Mutations in an antibody Fv directed at a Shinella zinc-finger protein

The target is a transcription factor zinc-finger domain-containing protein from Shinella.

Target sequence: MTEIPESHAAIFEALLVGLMQKADMAAAGEDRRTIECPRCGGNLHLGLVGARKHLRMACDGGCGMEAME

Starting Fv, numbered sequentially along each chain: VH: QVQLVQSGAEVKKPGASVKVSCKVSGYTFGSYNIHWVRQAPGKGLEWMGGFYPLIGAAIYAQKFQGRVTMTEDTSTDTAYMELSSLRSEDTAVYYCATLVFRLSPENRRRITGYMDVWGQGTTVTVSS VL: QSALTQPASVSGSPGQSITISCTGTSSDVRRYNYISWYQQHPGKAPKLMIYDVSNRPSGVSNRFSGSKSGNTASLTISGLQAEDEADYYCSSRLGFFEYVFGTGTKVTVL

Modelled complex:
């Protein structure tokens, strides 16, 4: 039986957002993008950083949504 | 094209459990988010939960927490939904469906989810 | 509670247009940007007709259109035909991984 606590759901939400957005940014040739945060509706800032183009994301809306690759 | 084929009808007594299978087949080779939706006779659609391979876990509707288990066997491309402690109110058709995430076509800033391909449904009857 | 309320039934004559409403209770109207619509004929599985408020998947007639205003989404069927007689459900997500269906609308073609 698998039951996901709310804090773990937020982590997995960020991973899915990251996978989809990184793929789309790479296809579009974009190193930076701002999207609507799916958790709170604030600004979720995405960046491909470094020579390896690692994805970082952080929301400025106070919901705590963030991740880095 | 993706197809979902579900297991056959079940008749159960109150207090028993039922496990419905949903086999994914077709030309597409990939992980699927399989969600489960039920429909009591003459009633509307009711979302029960879904399994998300990315996280290796299911998310359940609060109403079913503690009674439902959703799993996936990647070796056979089959999803399962098990509902325990059955009551007569659990009599319904149980559907599986693929939940697809897609970037919104208009602005690519929104991730939308919808149920794309549906199984044929499995009738579960709970009677004393 | 994020219920989605639809009229129980809507009817129209062949060739007319009808509209089915889907009204949520949340003041955060952004959640209604994720509305999908499903058609269900008797004894059949639901079929996706509209996603993301207004987008038609491939193979769905352009007689079907969707829109929203505030907390209310609408499905419009123009040029009503006999095969459009079915049950229709809206759906939205409650969170990123959770979903809800509307109460359902039976469409009758007179």
């Amino acid at each position: 039986m698998t039951e996901i606590p709310e804090s773990h759901a937020a982590i997995f939400e960020a991973l899915l957002v990251g996978l989809m957005q990184k793929a789309d940014m790479a296809a579009a040739g974009e190193d930076r993008r701002t999207i609507e945060c799916p958790r709170c509706g604030g600004n979720l800032h995405l960046g491909l950083v470094g020579a390896r183009k690692h994805l970082r994301m952080a929301c400025d809306g106070g919901c705590g949504m963030e991740a880095m690759e | 094209q993706v197809q979902l084929v579900q297991s056959g009808a079940e008749v159960k007594k109150p207090g028993a459990s039922v496990k419905v299978s949903c086999k994914v087949s077709g030309y597409t080779f990939g992980s699927y988010n399989i969600h489960w939706v039920r429909q009591a006779p003459g009633k509307g659609l009711e979302w029960m939960g879904g399994f998300y391979p990315l996280i290796g876990a299911a998310i359940y509707a609060q109403k079913f927490q503690g009674r439902v288990t959703m799993t996936e066997d990647t070796s056979t491309d089959t999803a399962y939904m098990e509902l325990s402690s059955l009551r007569s109110e659990d009599t319904a058709v149980y559907y599986c469906a693929t939940l697809v995430f897609r970037l919104s076509p208009e602005n690519r800033r929104r991730i939308t989810g919808y149920m794309d391909v549906w199984g044929q449904g499995t009738t579960v009857t709970v009677s004393s | 509670q994020s219920a989605l309320t639809q009229p129980a039934s809507v009817s129209g004559s062949p060739g007319q247009s009808i509209t089915i409403s889907c009204t949520g209770t949340s003041s955060d109207v952004r959640r209604y940007n994720y509305i999908s619509w499903y058609q269900q004929h008797p004894g059949k599985a639901p079929k996706l007709m509209i996603y993301d408020v207004s987008n038609r998947p491939s193979g769905v007639s352009n007689r079907f259109s969707g829109s929203k205003s505030g907390n209310t989404a609408s499905l419009t069927i123009s040029g009503l035909q006999a095969e459009d007689e079915a049950d229709y459900y809206c759906s939205s997500r409650l969170g990123f991984f959770e979903y809800v269906f509307g109460t359902g609308t039976k469409v009758t073609v007179l």

All binding outcomes below are judged from predicted structures, so both are computed rather than measured.

Round 1. Heavy Arg102 to Gln is paired with light Phe96 to Met. The arginine, in CDR-H3, only grazes target Met20, while the phenylalanine, in CDR-L3, lies against target Glu13, Leu16 and Pro38. The variant is predicted to be better able to bind and becomes the running best. Met96 keeps those partners and adds target Val17 and a backbone hydrogen bond to Glu13, while CDR-H2 trades some contact with target Ile4 for Phe12. A flexible side chain may settle more easily against the target helix, although neither mutation is tested alone.

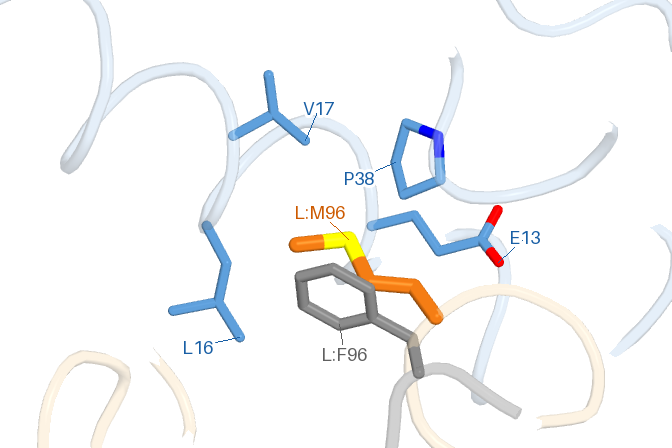
Light Phe96 to Met, with the old side chain gray, the new one orange, and target Glu13, Leu16, Val17 and Pro38 blue. Here and below, any dashes link polar atoms that lie close in one sampled model; only those that persist from model to model count as bonds in the text.

Round 2. The mutations are heavy Arg108 to Lys in CDR-H3 and light Tyr34 to Arg in CDR-L1. Arg108 forms a salt bridge with target Asp24 and a backbone hydrogen bond to Gln21; Tyr34 hydrogen-bonds to target Glu36. The computed verdict is neutral, and the running best stands. Lys108 keeps the backbone bond but loses the salt bridge, whereas Arg34 gains one with Glu36 and bonds to the target backbone at Cys37 and Pro38. Gain and loss may cancel.

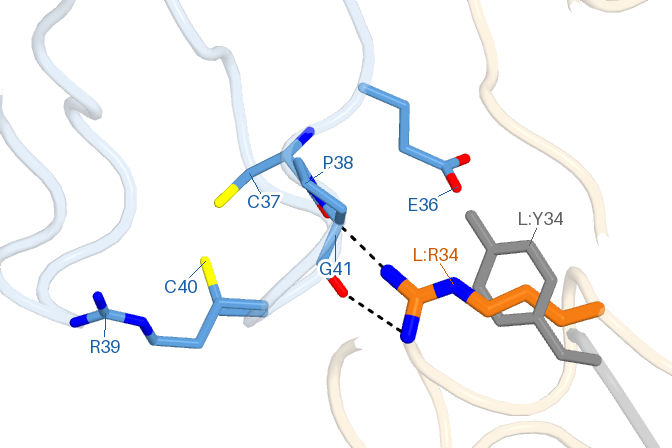
Light Tyr34 to Arg beside target residues Glu36 through Gly41.

Round 3. Heavy Arg108 to Pro replaces the partner of target Asp24 and Gln21, and light Arg93 to Ile replaces a CDR-L3 residue that skims target Pro38. With both introduced, binding is expected to weaken greatly. No reliable complex emerges, so the new contacts are unknown. Proline has neither a positive charge nor a backbone NH, and may also distort CDR-H3.

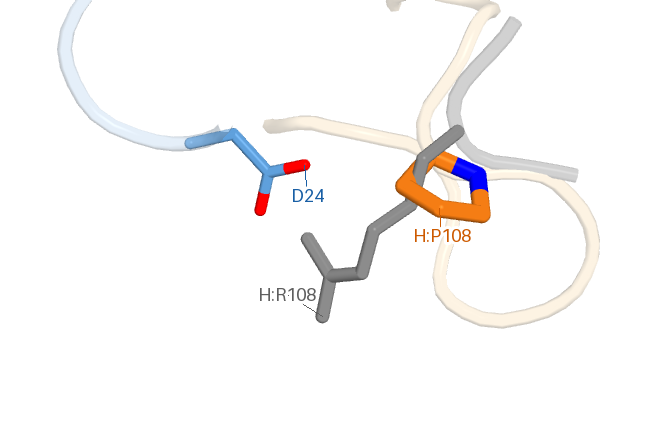
Heavy Arg108 to Pro beside target Asp24.

Round 4. Heavy Tyr52 to His accompanies heavy Arg109 to Lys. Tyr52, in CDR-H2, rests on target Leu16. Arg109, in CDR-H3, pairs with target Glu30, lies against Ile35 and the like-charged Arg33, and bonds backbone to backbone with Glu36. Predicted affinity declines from the running best. His52 makes no lasting contact, heavy Ile55 and light Met96 also leave Leu16, and Lys109 loses the salt bridge. Either poorer burial of the leucine or the missing charge pair could be responsible.

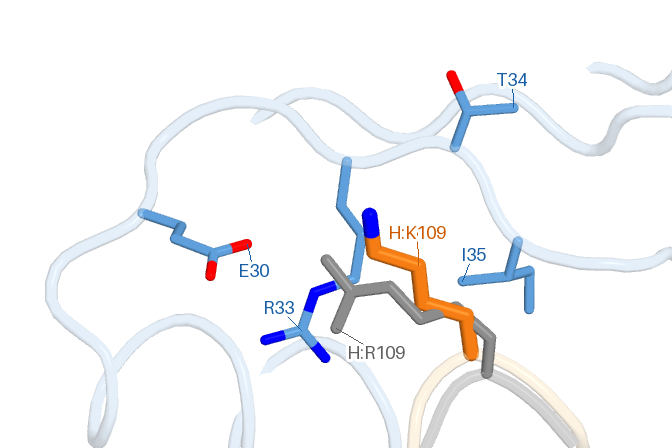
Heavy Arg109 to Lys with target Glu30, Arg33, Thr34 and Ile35.

Round 5. Heavy Arg109 to Phe again replaces the partner of target Glu30, now with light Glu98 to Ile at a CDR-L3 position lacking stable contacts. The pair is predicted to weaken binding. Phe109 retains target Ile35 and the Glu36 backbone bond but gives up Glu30 and Arg33, while Ile98 reaches target Thr2. That added packing apparently cannot replace what the arginine supplies.

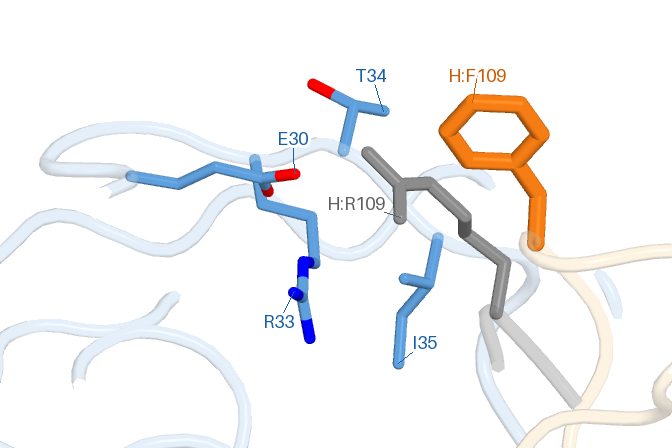
Heavy Arg109 to Phe with target Glu30, Arg33, Thr34 and Ile35.

Round 6. Heavy Ile55 to Leu, in CDR-H2, is combined with light Phe97 to Leu, in CDR-L3. Both original residues cover target Phe12 and Leu16, the isoleucine also meeting Leu15 and the phenylalanine Glu13. The variant is modelled as about equally able to bind and is not kept. Leu55 now touches target Ile4 and Phe12, and Leu97 touches target Ala9, Phe12 and Glu13. Hydrophobic contact seems to be redistributed away from Leu16 without net gain.

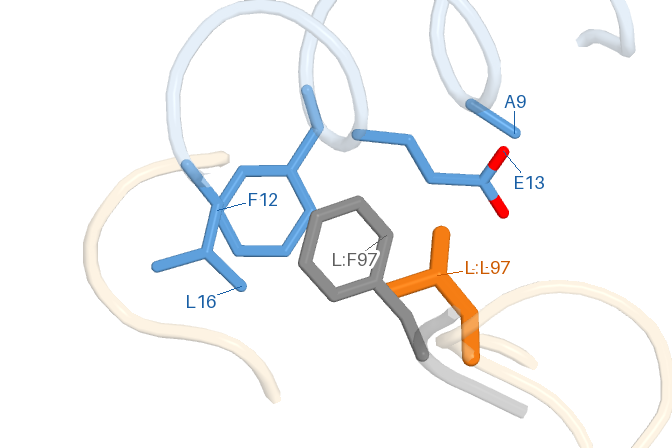
Light Phe97 to Leu with target Ala9, Phe12, Glu13 and Leu16.

Round 7. Heavy Arg110 to His and heavy Ile111 to Leu alter neighbors in CDR-H3. The arginine forms a salt bridge with target Glu36, and the isoleucine sits on target Val17 and Met20. The predicted effect is strongly destabilizing for binding, and the Fv cannot be placed with confidence. Histidine, shorter and mostly uncharged, probably cannot sustain the salt bridge, though the altered branching at heavy position 111 may contribute.

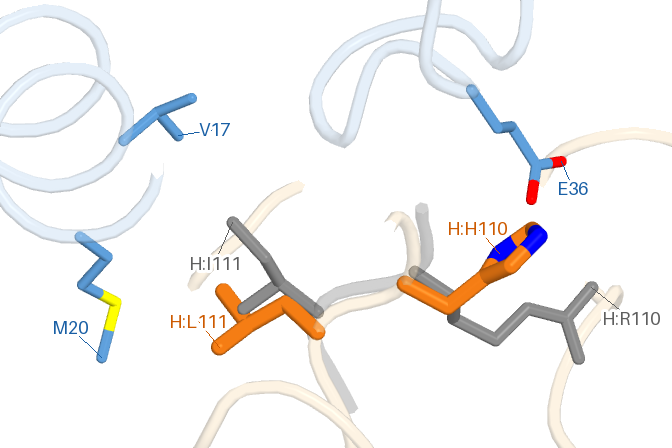
Heavy Arg110 to His and Ile111 to Leu with target Val17, Met20 and Glu36.

Round 8. Heavy Arg108 to Tyr is made with light Arg30 to His. Arg108 engages target Asp24 and Gln21, while Arg30, in CDR-L1, lies against target Gly41 and bonds to its backbone. If both are introduced, binding is expected to fall sharply. The model offers no dependable pose to inspect. Plausibly, neither ring reproduces the charge and flexible reach of arginine.

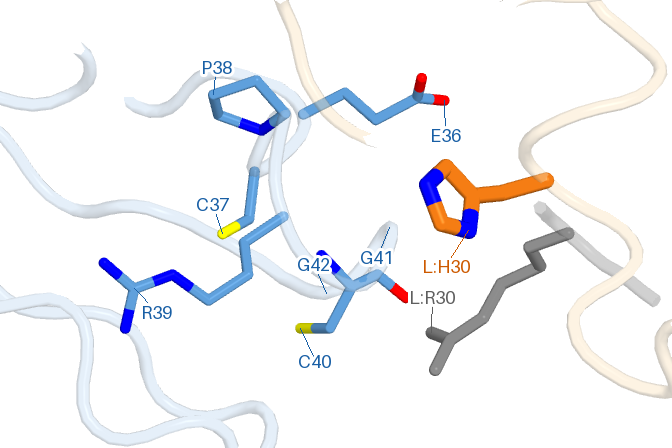
Light Arg30 to His beside target residues Glu36 through Gly42.

Round 9. Heavy Phe101 to Leu joins heavy Arg109 to Lys. Phe101, in CDR-H3, spans target Leu16 and Met20, and Arg109 contacts target Glu30, Arg33, Ile35 and Glu36. Computed affinity drops below that of the running best. Leu101 reaches only Met20, and Lys109 keeps only Ile35 and the Glu36 backbone bond. As in round 4, reduced cover of Leu16 coincides with loss of the Glu30 salt bridge, and either may matter.

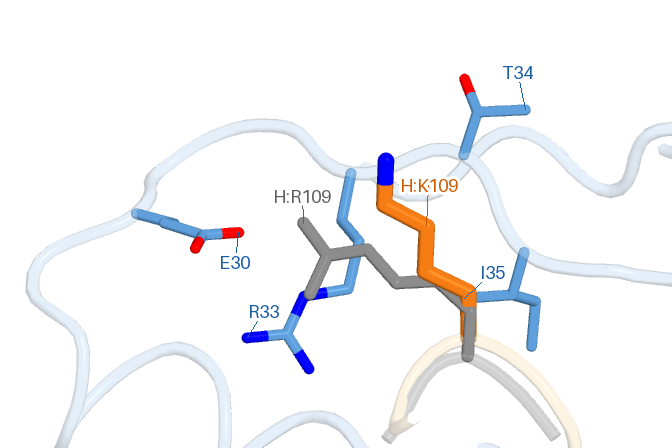
Heavy Arg109 to Lys near target Glu30, Arg33, Thr34 and Ile35.

Round 10. Heavy Arg110 to His changes the partner of target Glu36, and light Phe97 to Tyr adds a hydroxyl to the ring facing target Phe12, Glu13 and Leu16. The pair is predicted to weaken binding severely, leaving no trustworthy pose. The parallel with round 7 casts suspicion on the histidine, although a cost from burying the hydroxyl cannot be excluded.

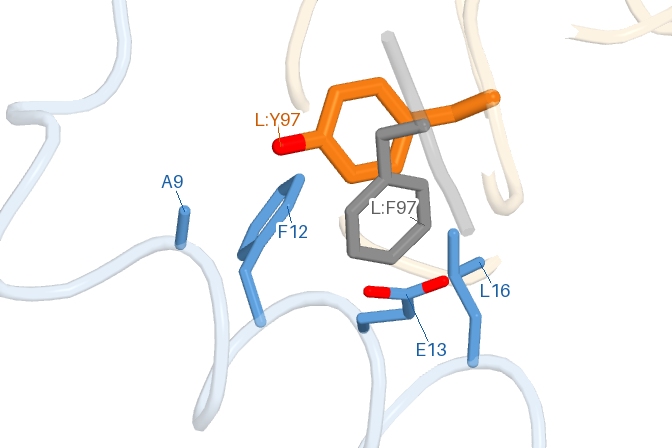
Light Phe97 to Tyr with target Ala9, Phe12, Glu13 and Leu16.

Round 11. Light Arg93 to Tyr is paired with light Phe97 to Leu. Arg93 scarcely reaches target Pro38, and Phe97 covers target Phe12, Glu13 and Leu16. The variant is predicted to be far better able to bind and becomes the running best. Tyr93 rests on Pro38 and hydrogen-bonds to Glu13, Leu97 keeps the phenylalanine's partners, and light Met96 moves toward target Ala9 and Ala10. Light Tyr34 loses its bond to target Glu36. Since Leu97 belongs to a neutral pair in round 6, the tyrosine, bridging helix and loop, is the likelier contributor, but it is not isolated.

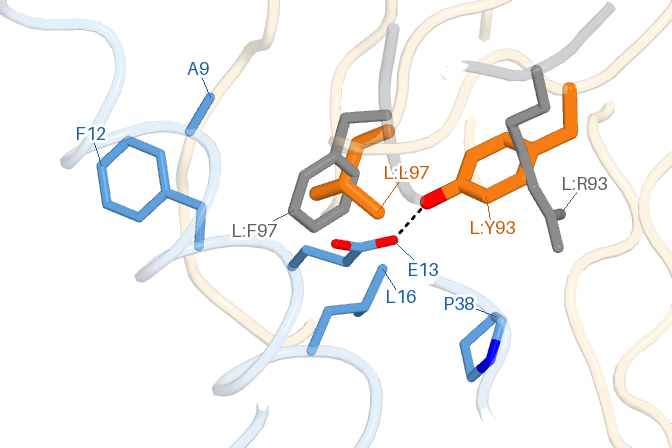
Light Arg93 to Tyr and Phe97 to Leu with target Ala9, Phe12, Glu13, Leu16 and Pro38.

Round 12. Heavy Arg109 to Lys returns alongside light Met96 to Gly. Arg109 now bonds to target Asn43 and the Glu36 backbone; Met96 touches target Ala9, Ala10 and Arg39 and bonds through its backbone to Glu13. The computed verdict is neutral, and neither mutation is kept. Only the backbone bonds survive, suggesting that they matter more here than the side chains. Lysine may be tolerated now because there is no salt bridge with target Glu30 to lose.

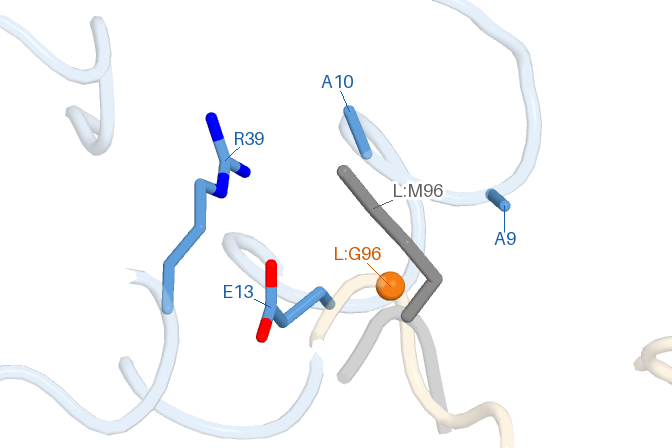
Light Met96 to Gly with target Ala9, Ala10, Glu13 and Arg39.

Round 13. Light Tyr93 to Phe removes the hydroxyl bonded to target Glu13, and light Leu97 to Ser shortens the side chain lying on target Phe12, Glu13 and Leu16. With these mutations, binding is expected to weaken greatly. Phe93 holds no stable contact, even with target Pro38, and Ser97 merely brushes target Ala9. The hydroxyl may anchor the ring, and serine is probably too small and polar for the hydrophobic helix face.

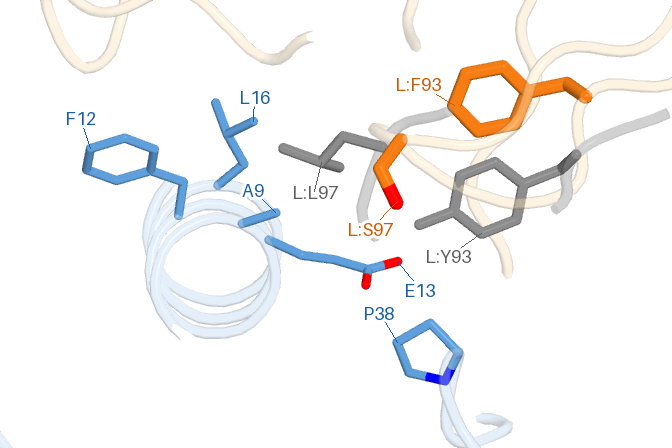
Light Tyr93 to Phe and Leu97 to Ser with target Ala9, Phe12, Glu13, Leu16 and Pro38.

Round 14. Heavy Arg110 to Lys comes with light Gly95 to Arg. Arg110 pairs with target Glu36, and Gly95, in CDR-L3, lightly touches target Glu13. Predicted affinity falls far below that of the running best. The Fv shifts, Lys110 finds no steady partner, heavy Arg109 loses its hydrogen bonds, and Arg95 only grazes Glu13 and the target segment around Pro38. Positive charge alone may be insufficient at heavy position 110, or the bulky Arg95 may displace the Fv.

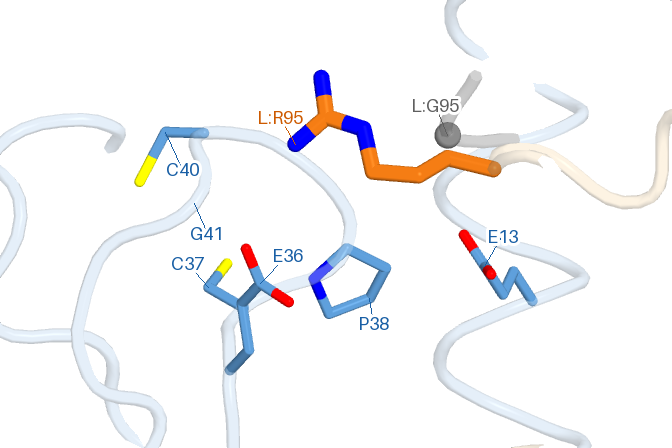
Light Gly95 to Arg with target Glu13, Glu36, Cys37, Pro38, Cys40 and Gly41.

Round 15. Heavy Leu54 to Thr, in CDR-H2, accompanies light Arg31 to Gln, in CDR-L1. Leu54 contacts target Leu16, Leu19 and Met20, and Arg31 bonds to the backbone of target Arg39. The pair is predicted to leave binding essentially unchanged, and the running best stands. Thr54 retains both leucines, while Gln31 loses the hydrogen bond. The forfeited contacts appear to contribute little.

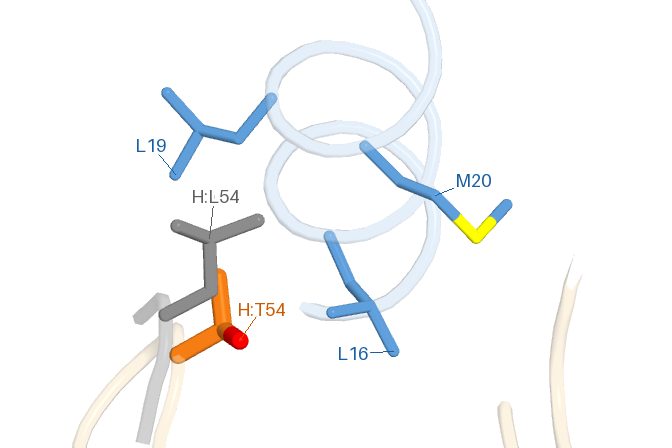
Heavy Leu54 to Thr with target Leu16, Leu19 and Met20.

Round 16. Light Gly95 to Gln is combined with light Met96 to Phe, which restores the starting residue. Gly95 skims target Glu13, while Met96 meets target Ala9, Ala10 and Arg39 and bonds to Glu13. The computed verdict is stabilizing for binding, and both mutations are carried forward. Gln95 lies against Arg39 and hydrogen-bonds to its backbone, Phe96 preserves the methionine's contacts, and light Tyr34 regains target Glu36. The added hydrogen bonds may explain the gain. Phe96 now has largely different neighbors, so the result need not conflict with round 1.

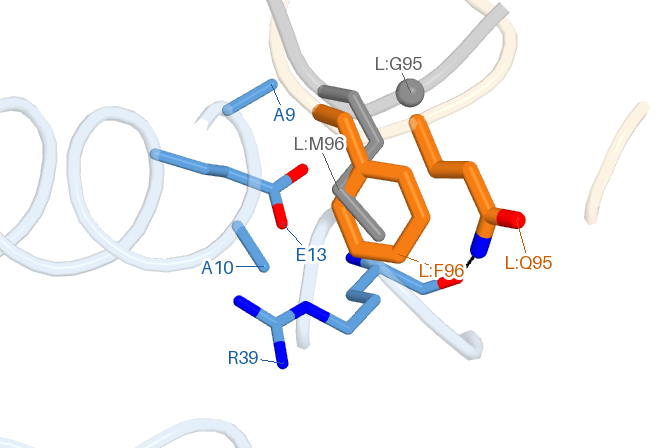
Light Gly95 to Gln and Met96 to Phe with target Ala9, Ala10, Glu13 and Arg39.

Round 17. Heavy Phe101 to Val is made with light Asn33 to Thr. Phe101 covers target Leu16, Val17 and Met20, and Asn33, in CDR-L1, hydrogen-bonds to target Glu36. If both are introduced, binding is expected to weaken sharply. The Fv moves, Val101 retains only Met20, Thr33 has no lasting contact, and heavy Arg109 loses its bonds to the target backbone. Both short, branched replacements probably lack the necessary reach, and their effects cannot be separated.

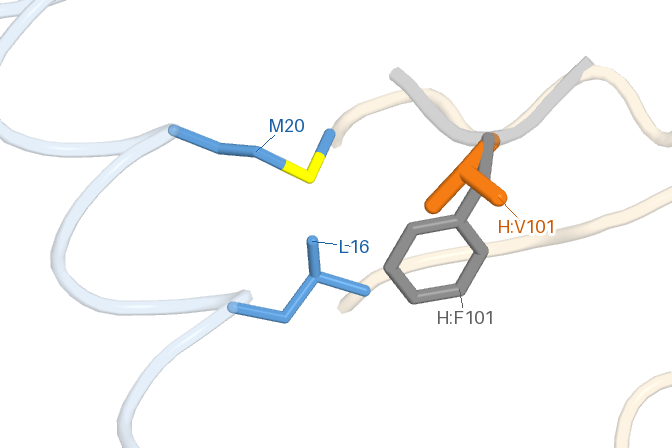
Heavy Phe101 to Val with target Leu16 and Met20, the previous binder superposed on the new pose.

The best design overall comes from round 16 and is predicted to bind far better than the start, with a confidently modelled interface. It carries heavy Arg102 to Gln and light Arg93 to Tyr, Gly95 to Gln and Phe97 to Leu.

Final Fv: VH: QVQLVQSGAEVKKPGASVKVSCKVSGYTFGSYNIHWVRQAPGKGLEWMGGFYPLIGAAIYAQKFQGRVTMTEDTSTDTAYMELSSLRSEDTAVYYCATLVFQLSPENRRRITGYMDVWGQGTTVTVSS VL: QSALTQPASVSGSPGQSITISCTGTSSDVRRYNYISWYQQHPGKAPKLMIYDVSNRPSGVSNRFSGSKSGNTASLTISGLQAEDEADYYCSSYLQFLEYVFGTGTKVTVL

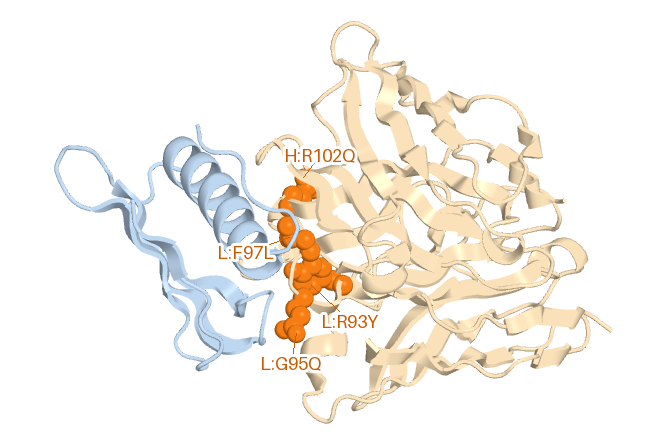
The final complex, with the target pale blue, the binder pale orange and side chains that differ from the start as orange spheres.

The predictions favor hydrophobic cover of the target helix at Phe12, Leu16, Val17 and Met20. This comes from aromatic rings at heavy 52 and 101, aliphatic side chains at heavy 55 and 111, and leucine or phenylalanine at light 97. Between the helix and the target loop at Pro38 and Arg39, they favor neutral hydrogen-bond donors: light Tyr93 for target Glu13, and light Gln95 for the Arg39 backbone. Target Glu36 is best met by arginine at heavy 110, supported by light Asn33, light Tyr34 and the backbone of heavy 109, while target Asp24 suits a basic residue at heavy 108.

Heavy 54, light 31 and light 96 appear more permissive. The predictions disfavor histidine or lysine at heavy 110, proline or tyrosine at heavy 108, smaller side chains at heavy 101, loss of the light Tyr93 hydroxyl, arginine at light 95 and hydroxyl-bearing residues at light 97. Each of these preferences is inferred from mutations made in pairs.